A helical protein surface that mixes greasy side chains with polar and charged ones poses a chemical problem: a binder must cover the first kind without stranding the second away from water. Here the surface belongs to a PRD domain-containing protein from Erysipelotrichaceae, and the binder is a nanobody.

Target: MLKERMDILQQASVISQEVSDYVKQVIDLLEPSFSEKESGMEMFTTHLAMATQRIINQDEVEQLDEAIWNDVLKSPCYDLAEQTFITIEEMAPCKFPEGEKRFLMMHLCNLHQ

Starting nanobody: QVQLQQSGGGLVQAGGSLRLSCAASGRNFRIIMMGWFRQAPGKEREFVGGINMGGGLITYADSVRGRFTISRDDAKATVYLQMNSLKPEDTAVYYCATFILRWEGGVPNDIFIWGQGTQVTVSS

Structure prediction before any mutation:
């Protein structure tokens, strides 16, 4: 299911094969830990694919609302989510700017709840 | 909420033509991709063709290349699938799919939305 969504996005040329392969590796890494959280994994992996492709394309995205980001910073899951983010970024074909990191951190905090 | 409205479809003889449309409506969204998938009885859903709205690139499955044409009307957020030279093998339920970026309370979300499907039947 998760990897099938990456295939669909790749077939429609929304993401490159490089991005699809990267996200599939992240799916393999995270799925054992989040097998009970299919909806959250769908949202996170889909957003990861789009964020990675935007960064490669040098596209801009609106910044996360500061009030929402402040809630993310206060999450009891923040430190664990950040460790996961660091691992995911080390695998990535690009470095994630702060704006994209914040959206990913929001989703990761939701996953780790 | 973002909604999809599919239209078109029906019964046609081999060699005939049909035009399908898919329109997205709603607030606070941007379309990233609109495309068509089809599912014949007993088969998995397969990609037919789609358009990346950001770059305008149109992609077709090999089985329909040269016979099907995708076009768009950005003002109506609508994509069309013109199906020419139809064959019995094209018989399937055709699904519009759209991939969107939608804002809810300052949060952008990347969301897949599928249409309800429309039957296309090509008789020999």
């Amino acid at each position: 299911m998760l990897k099938e969504r990456m295939d669909i996005l790749q077939q429609a040329s929304v993401i490159s094969q490089e991005v699809s392969d990267y996200v599939k590796q992240v799916i393999d890494l995270l799925e054992p830990s989040f097998s009970e959280k299919e909806s959250g994994m769908e949202m996170f992996t889909t957003h990861l694919a789009m964020a990675t492709q935007r960064i490669i394309n040098q596209d801009e995205v609106e910044q996360l609302d500061e009030a929402i980001w402040n809630d993310v910073l206060k999450s009891p899951c923040y430190d664990l989510a950040e460790q996961t983010f660091i691992t995911i970024e080390e695998m990535a074909p690009c470095k994630f700017p702060e704006g994209e990191k914040r959206f990913l951190m929001m989703h990761l905090c939701n996953l780790h709840q | 909420q973002v909604q999809l409205q599919q239209s078109g479809g029906g019964l046609v003889q081999a060699g005939g033509s049909l035009r399908l449309s898919c329109a997205a409506s709603g607030r606070n969204f941007r379309i990233i991709m609109m495309g068509w998938f089809r599912q014949a009885p007993g088969k998995e859903r397969e990609f037919v063709g789609g358009i990346n709205m950001g770059g305008g690139l149109i992609t077709y499955a090999d089985s329909v290349r040269g016979r099907f044409t995708i076009s768009r009307d950005d003002a109506k957020a609508t994509v069309y699938l013109q199906m020419n030279s139809l064959k019995p093998e094209d018989t399937a339920v055709y699904y519009c799919a759209t991939f969107i970026l939608r804002w809810e309370g300052g949060v952008p979300n990347d969301i897949f939305i599928w249409g309800q499907g429309t039957q296309v039947t090509v008789s020999s």

All structures and binding effects here are computed, not measured. Residues are numbered sequentially along each chain, without an antibody numbering scheme. Each variant makes one substitution in the nanobody and is compared with the reference, the best design so far.

Problem: Does L57E make the nanobody bind the target better?

Solution: No, predicted binding stays about the same. L57, in CDR2, rests against target S13, whereas glutamate only grazes it. That contact seems to matter little, and the reference keeps leucine.

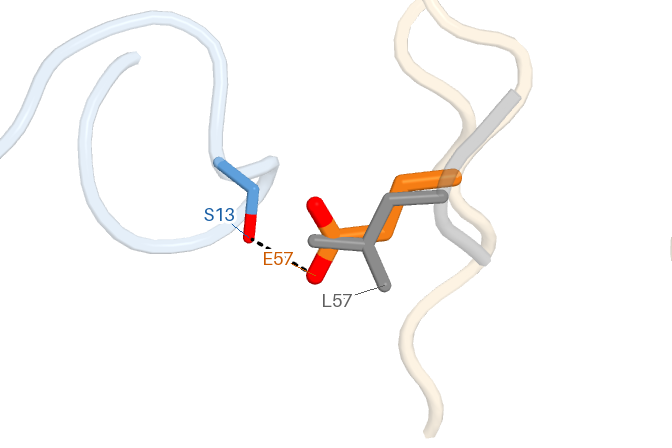
L57E beside target S13, with the old side chain gray, the new one orange and target residues blue. Dashes in these pictures mark polar contacts in a single prediction; some don't hold up in repeat predictions, and the text doesn't count them.

Problem: Which way does affinity move with F99W?

Solution: Downward, in the prediction. F99, in CDR3, sits against target L9, V14, T46 and M50, a mostly nonpolar patch. Tryptophan gives no reliable binding arrangement, perhaps because its double ring is too bulky. Phenylalanine stays.

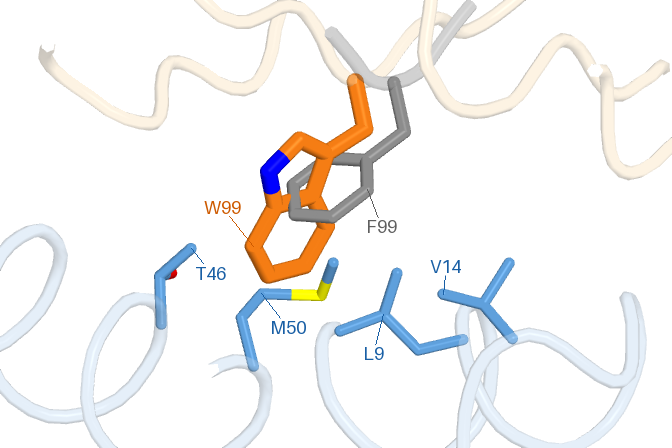
F99W with target L9, V14, T46 and M50.

Problem: Does F99L leave affinity unchanged?

Solution: No, predicted affinity increases. Leucine keeps target L9 and M50 but gives up V14 and T46. Elsewhere, binder N109 gains contact with target M43, while binder I32 leaves target M50. A smaller, flexible hydrophobic side chain may let the loop settle more comfortably. F99L enters the reference.

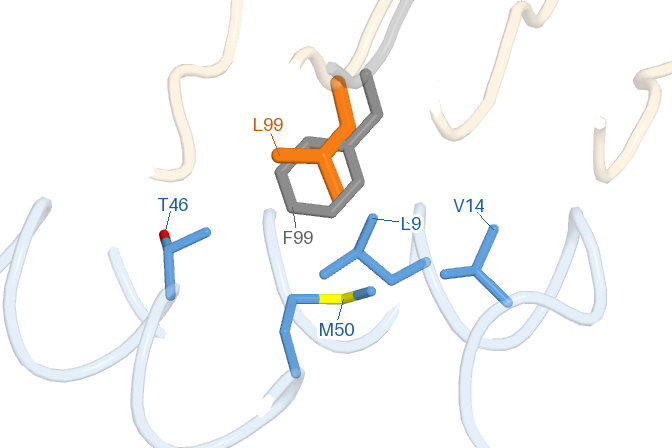
F99L with target L9, V14, T46 and M50.

Problem: Does N52S improve binding?

Solution: No, the variant is predicted to bind worse. N52, in CDR2, hydrogen-bonds to the backbone of target S13 and touches V14. With serine, the complex cannot be modelled confidently; the shorter side chain may fail to reach that backbone. Asparagine stays.

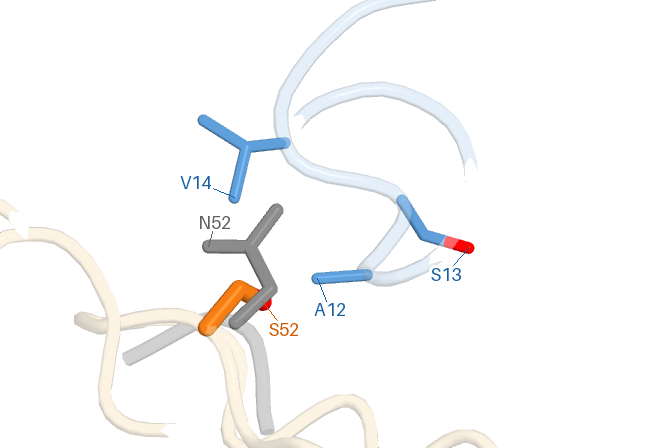
N52S with target A12, S13 and V14.

Problem: In which direction does N109R shift affinity?

Solution: Neither; computed affinity stays about level. N109, in CDR3, lies against target M43, while arginine only brushes M43 and H107. The added length and charge appear to find no useful partner, and the reference is unchanged.

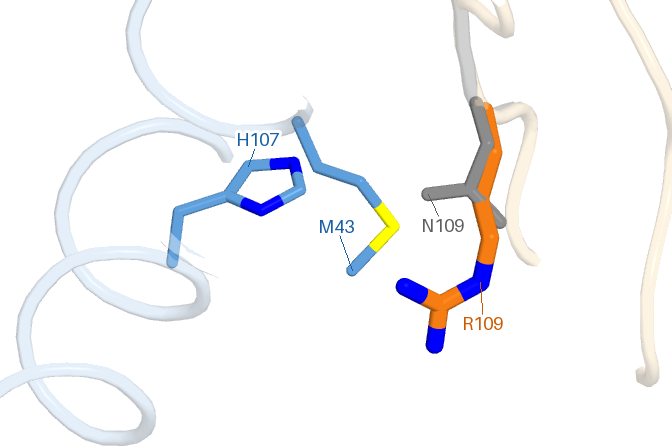
N109R with target M43 and H107.

Problem: Does L99Y leave affinity intact?

Solution: No, predicted affinity drops. Leucine contacts target L9 and M50, but tyrosine's placement is uncertain. It probably brings back too much bulk, along with a hydroxyl ill suited to greasy neighbours. Leucine stays.

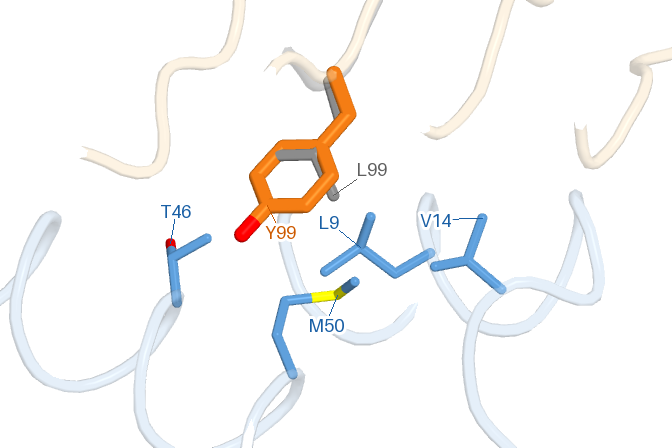
L99Y with target L9, V14, T46 and M50.

Problem: Does F112D strengthen binding?

Solution: No, predicted binding is far worse. F112, in CDR3, covers R5, I8 and L9 on the target's first helix. Aspartate yields no trustworthy model. Although target R5 is positive, trading a ring for a small charged group likely forfeits important hydrophobic contact. Phenylalanine stays.

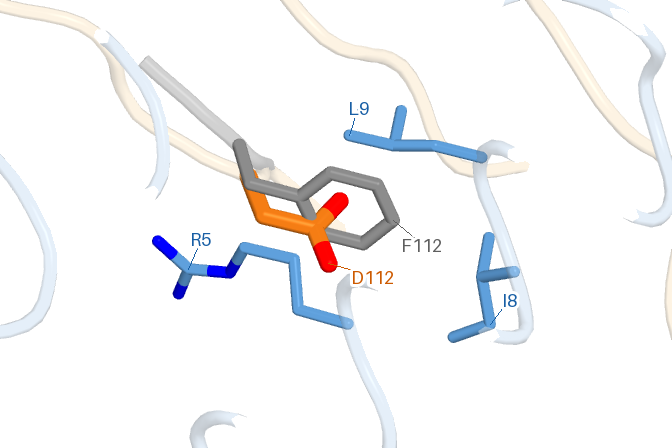
F112D laid onto the earlier design's pose, with target R5, I8 and L9.

Problem: Where does N109L take affinity?

Solution: Upward, by the computation. Both residues touch target M43, so the partner is the same and the chemistry differs. Leucine plausibly suits methionine's nonpolar side chain better than an amide, which prefers water. N109L joins F99L in the reference.

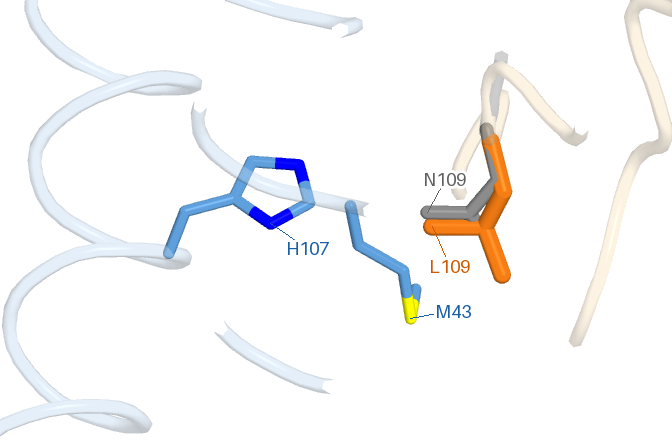
N109L with target M43 and H107.

Problem: Is affinity preserved with L99V?

Solution: No, predicted affinity falls. Valine retains target L9 but loses M50, which binder I32 now touches. Binder M33 also loses target A12. Valine seems too short to span the patch, so leucine remains.

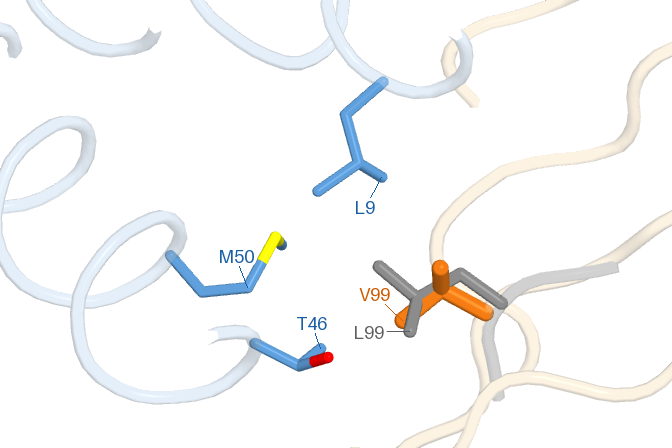
L99V with target L9, T46 and M50.

Problem: Does G106H make the nanobody bind better?

Solution: No, modelled binding is about the same. G106, in CDR3, skims target I68, while histidine leans on target D65. There is apparently room for a side chain but little reward for this one. Glycine stays.

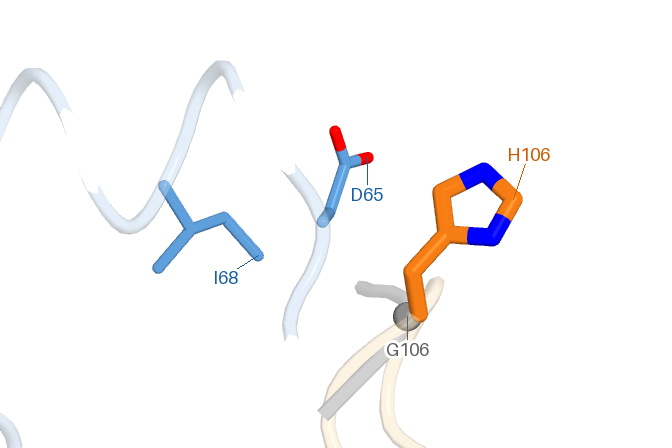
G106H with target D65 and I68.

Problem: Which way does affinity go with L99I?

Solution: The prediction points downward. Isoleucine touches target L9 and M50, just as leucine does. Binder D110 gains a salt bridge to target R54, but binder R45 loses its bridge to target E4, and binder N52 its bond to the target S13 backbone. Branching next to the backbone, as in valine, may shift how the nanobody sits. Leucine is kept.

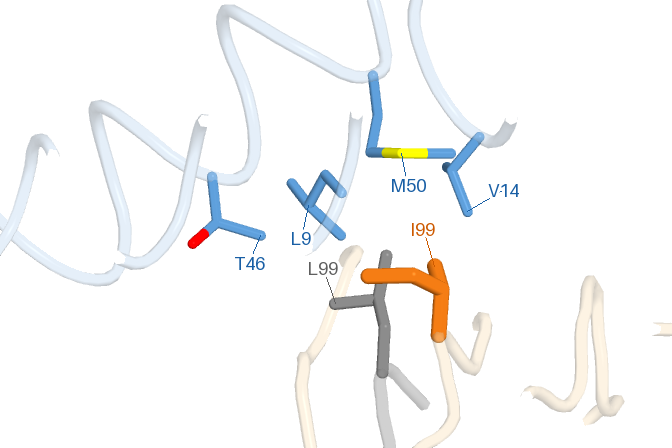
L99I with target L9, V14, T46 and M50.

Problem: Does F112E leave affinity intact?

Solution: No, predicted affinity drops steeply. The ring against target R5, I8 and L9 is gone, and no dependable arrangement emerges. Glutamate's extra length does not rescue the acid, suggesting again that this spot needs nonpolar cover. F112 stays.

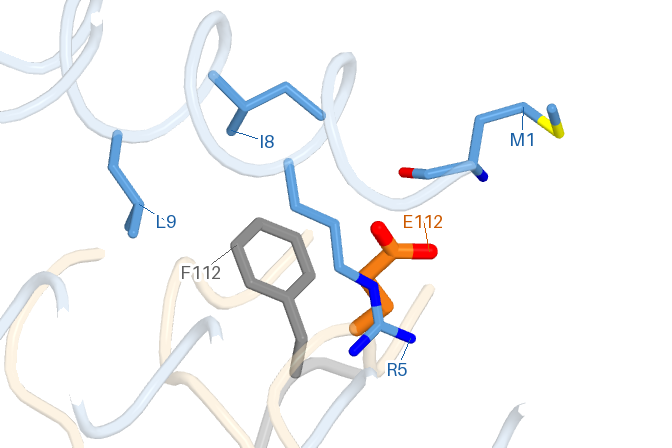
F112E laid onto the earlier design's pose, with target M1, R5, I8 and L9.

Problem: Does D110Y improve binding?

Solution: Yes, predicted binding goes up by a large margin. D110, in CDR3, hydrogen-bonds to target H47 and touches H47 and M50. Tyrosine gives up that bond, lies across target T46, H47 and M50, and hydrogen-bonds to R54. Binder N52 also picks up target V14, and binder L99 target T46. The ring probably covers the helix face while its hydroxyl meets the arginine. D110Y enters the reference.

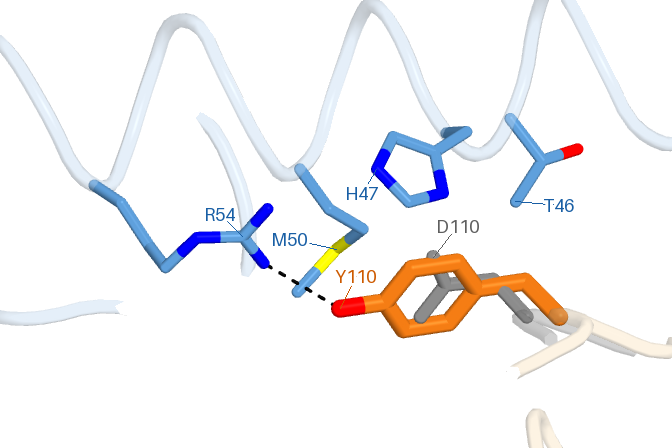
D110Y with target T46, H47, M50 and R54.

Problem: In which direction does Y110M move affinity?

Solution: Sharply downward, in the prediction. Methionine still contacts target T46, H47 and M50, and binder W103 gains target E62, but the hydrogen bond to target R54 disappears. Touching the same residues seems insufficient without the flat ring and its polar tip. Tyrosine stays.

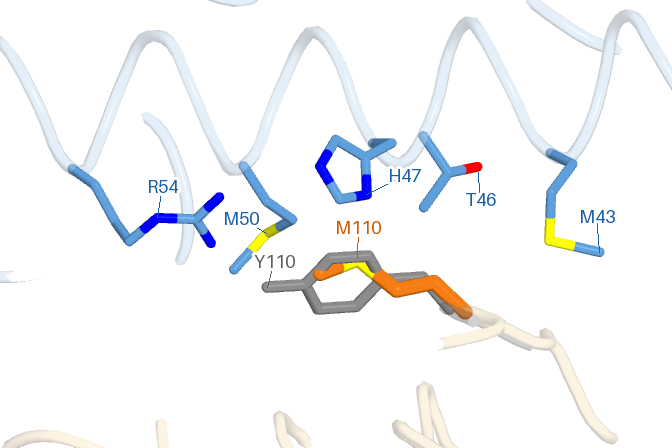
Y110M with target M43, T46, H47, M50 and R54.

Problem: Does affinity hold with T59S?

Solution: Yes, predicted affinity is essentially intact. At this CDR2 position, both threonine and serine hydrogen-bond to target S13, so the methyl group appears dispensable. With no clear gain, the reference keeps threonine.

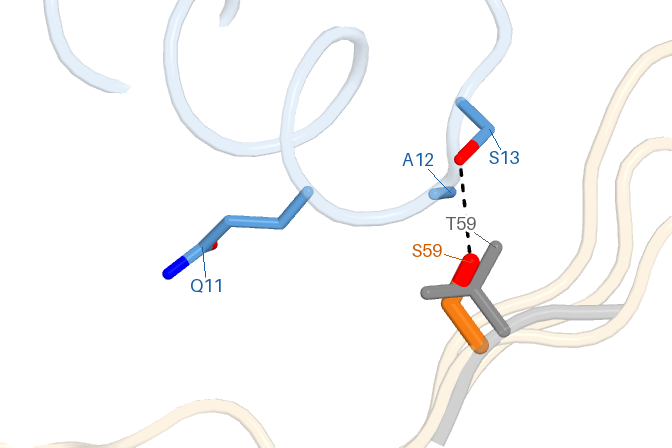
T59S with target Q11, A12 and S13.

Problem: Does Y110S make binding stronger?

Solution: No, binding is predicted to be much weaker, and the structure becomes uncertain. Serine keeps a hydroxyl but is presumably too small to cover target T46, H47 and M50 or reach R54. Tyrosine remains.

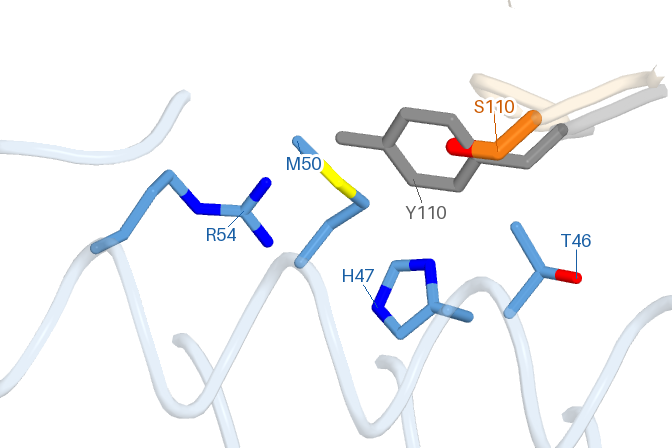
Y110S with target T46, H47, M50 and R54.

Problem: Which way does Y110W move affinity?

Solution: Far downward, as computed. Tryptophan also covers target T46, H47 and M50, but hydrogen-bonds to H47 instead of R54. An aromatic ring alone is apparently not enough; tyrosine's shape and the reach of its hydroxyl may both matter. Y110 stays.

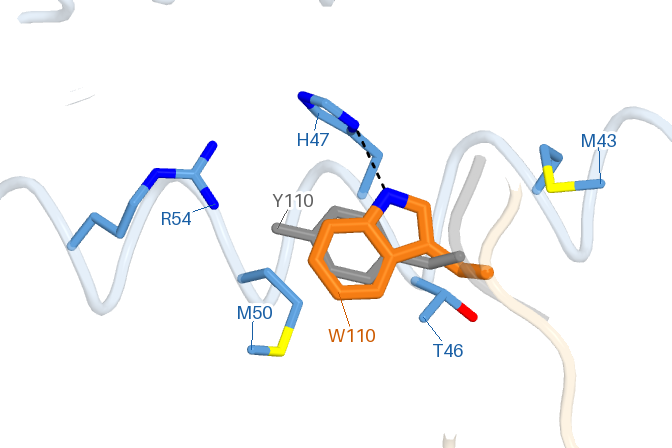
Y110W with target M43, T46, H47, M50 and R54.

The best design is F99L+N109L+D110Y, predicted to bind far better than the starting nanobody, with a confidently modelled interface.

Final nanobody: QVQLQQSGGGLVQAGGSLRLSCAASGRNFRIIMMGWFRQAPGKEREFVGGINMGGGLITYADSVRGRFTISRDDAKATVYLQMNSLKPEDTAVYYCATLILRWEGGVPLYIFIWGQGTQVTVSS

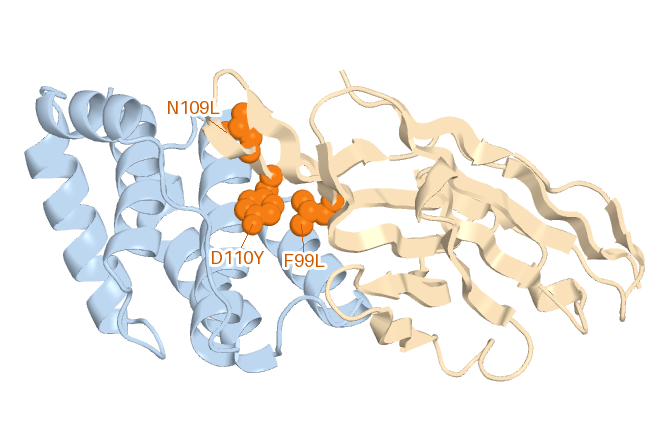
The final complex, with the target pale blue, the binder pale orange and the side chains that differ from the start as orange spheres.

The predictions favor hydrophobic cover of the target's helices, edged with well-placed polar bonds. In CDR3, that means leucine at 99 against target L9, T46 and M50, leucine at 109 against M43, and phenylalanine at 112 over R5, I8, L9 and T46. Position 110 favors tyrosine, the only residue tried there that both covers target T46, H47 and M50 and hydrogen-bonds to R54.

In CDR2, asparagine at 52 bonds to the target S13 backbone, and either threonine or serine serves at 59. The framework contributes too, though no variant tests it: binder F37 and W114 meet target I8, binder F47 meets target Q11 and A12, and binder R45 pairs with target E4.

The substitutions tried at 57 and 106 make little predicted difference. The predictions disfavor aromatic rings, valine or isoleucine at 99, acids at 112, serine at 52, and exchanging Y110 for a residue that mimics only part of it.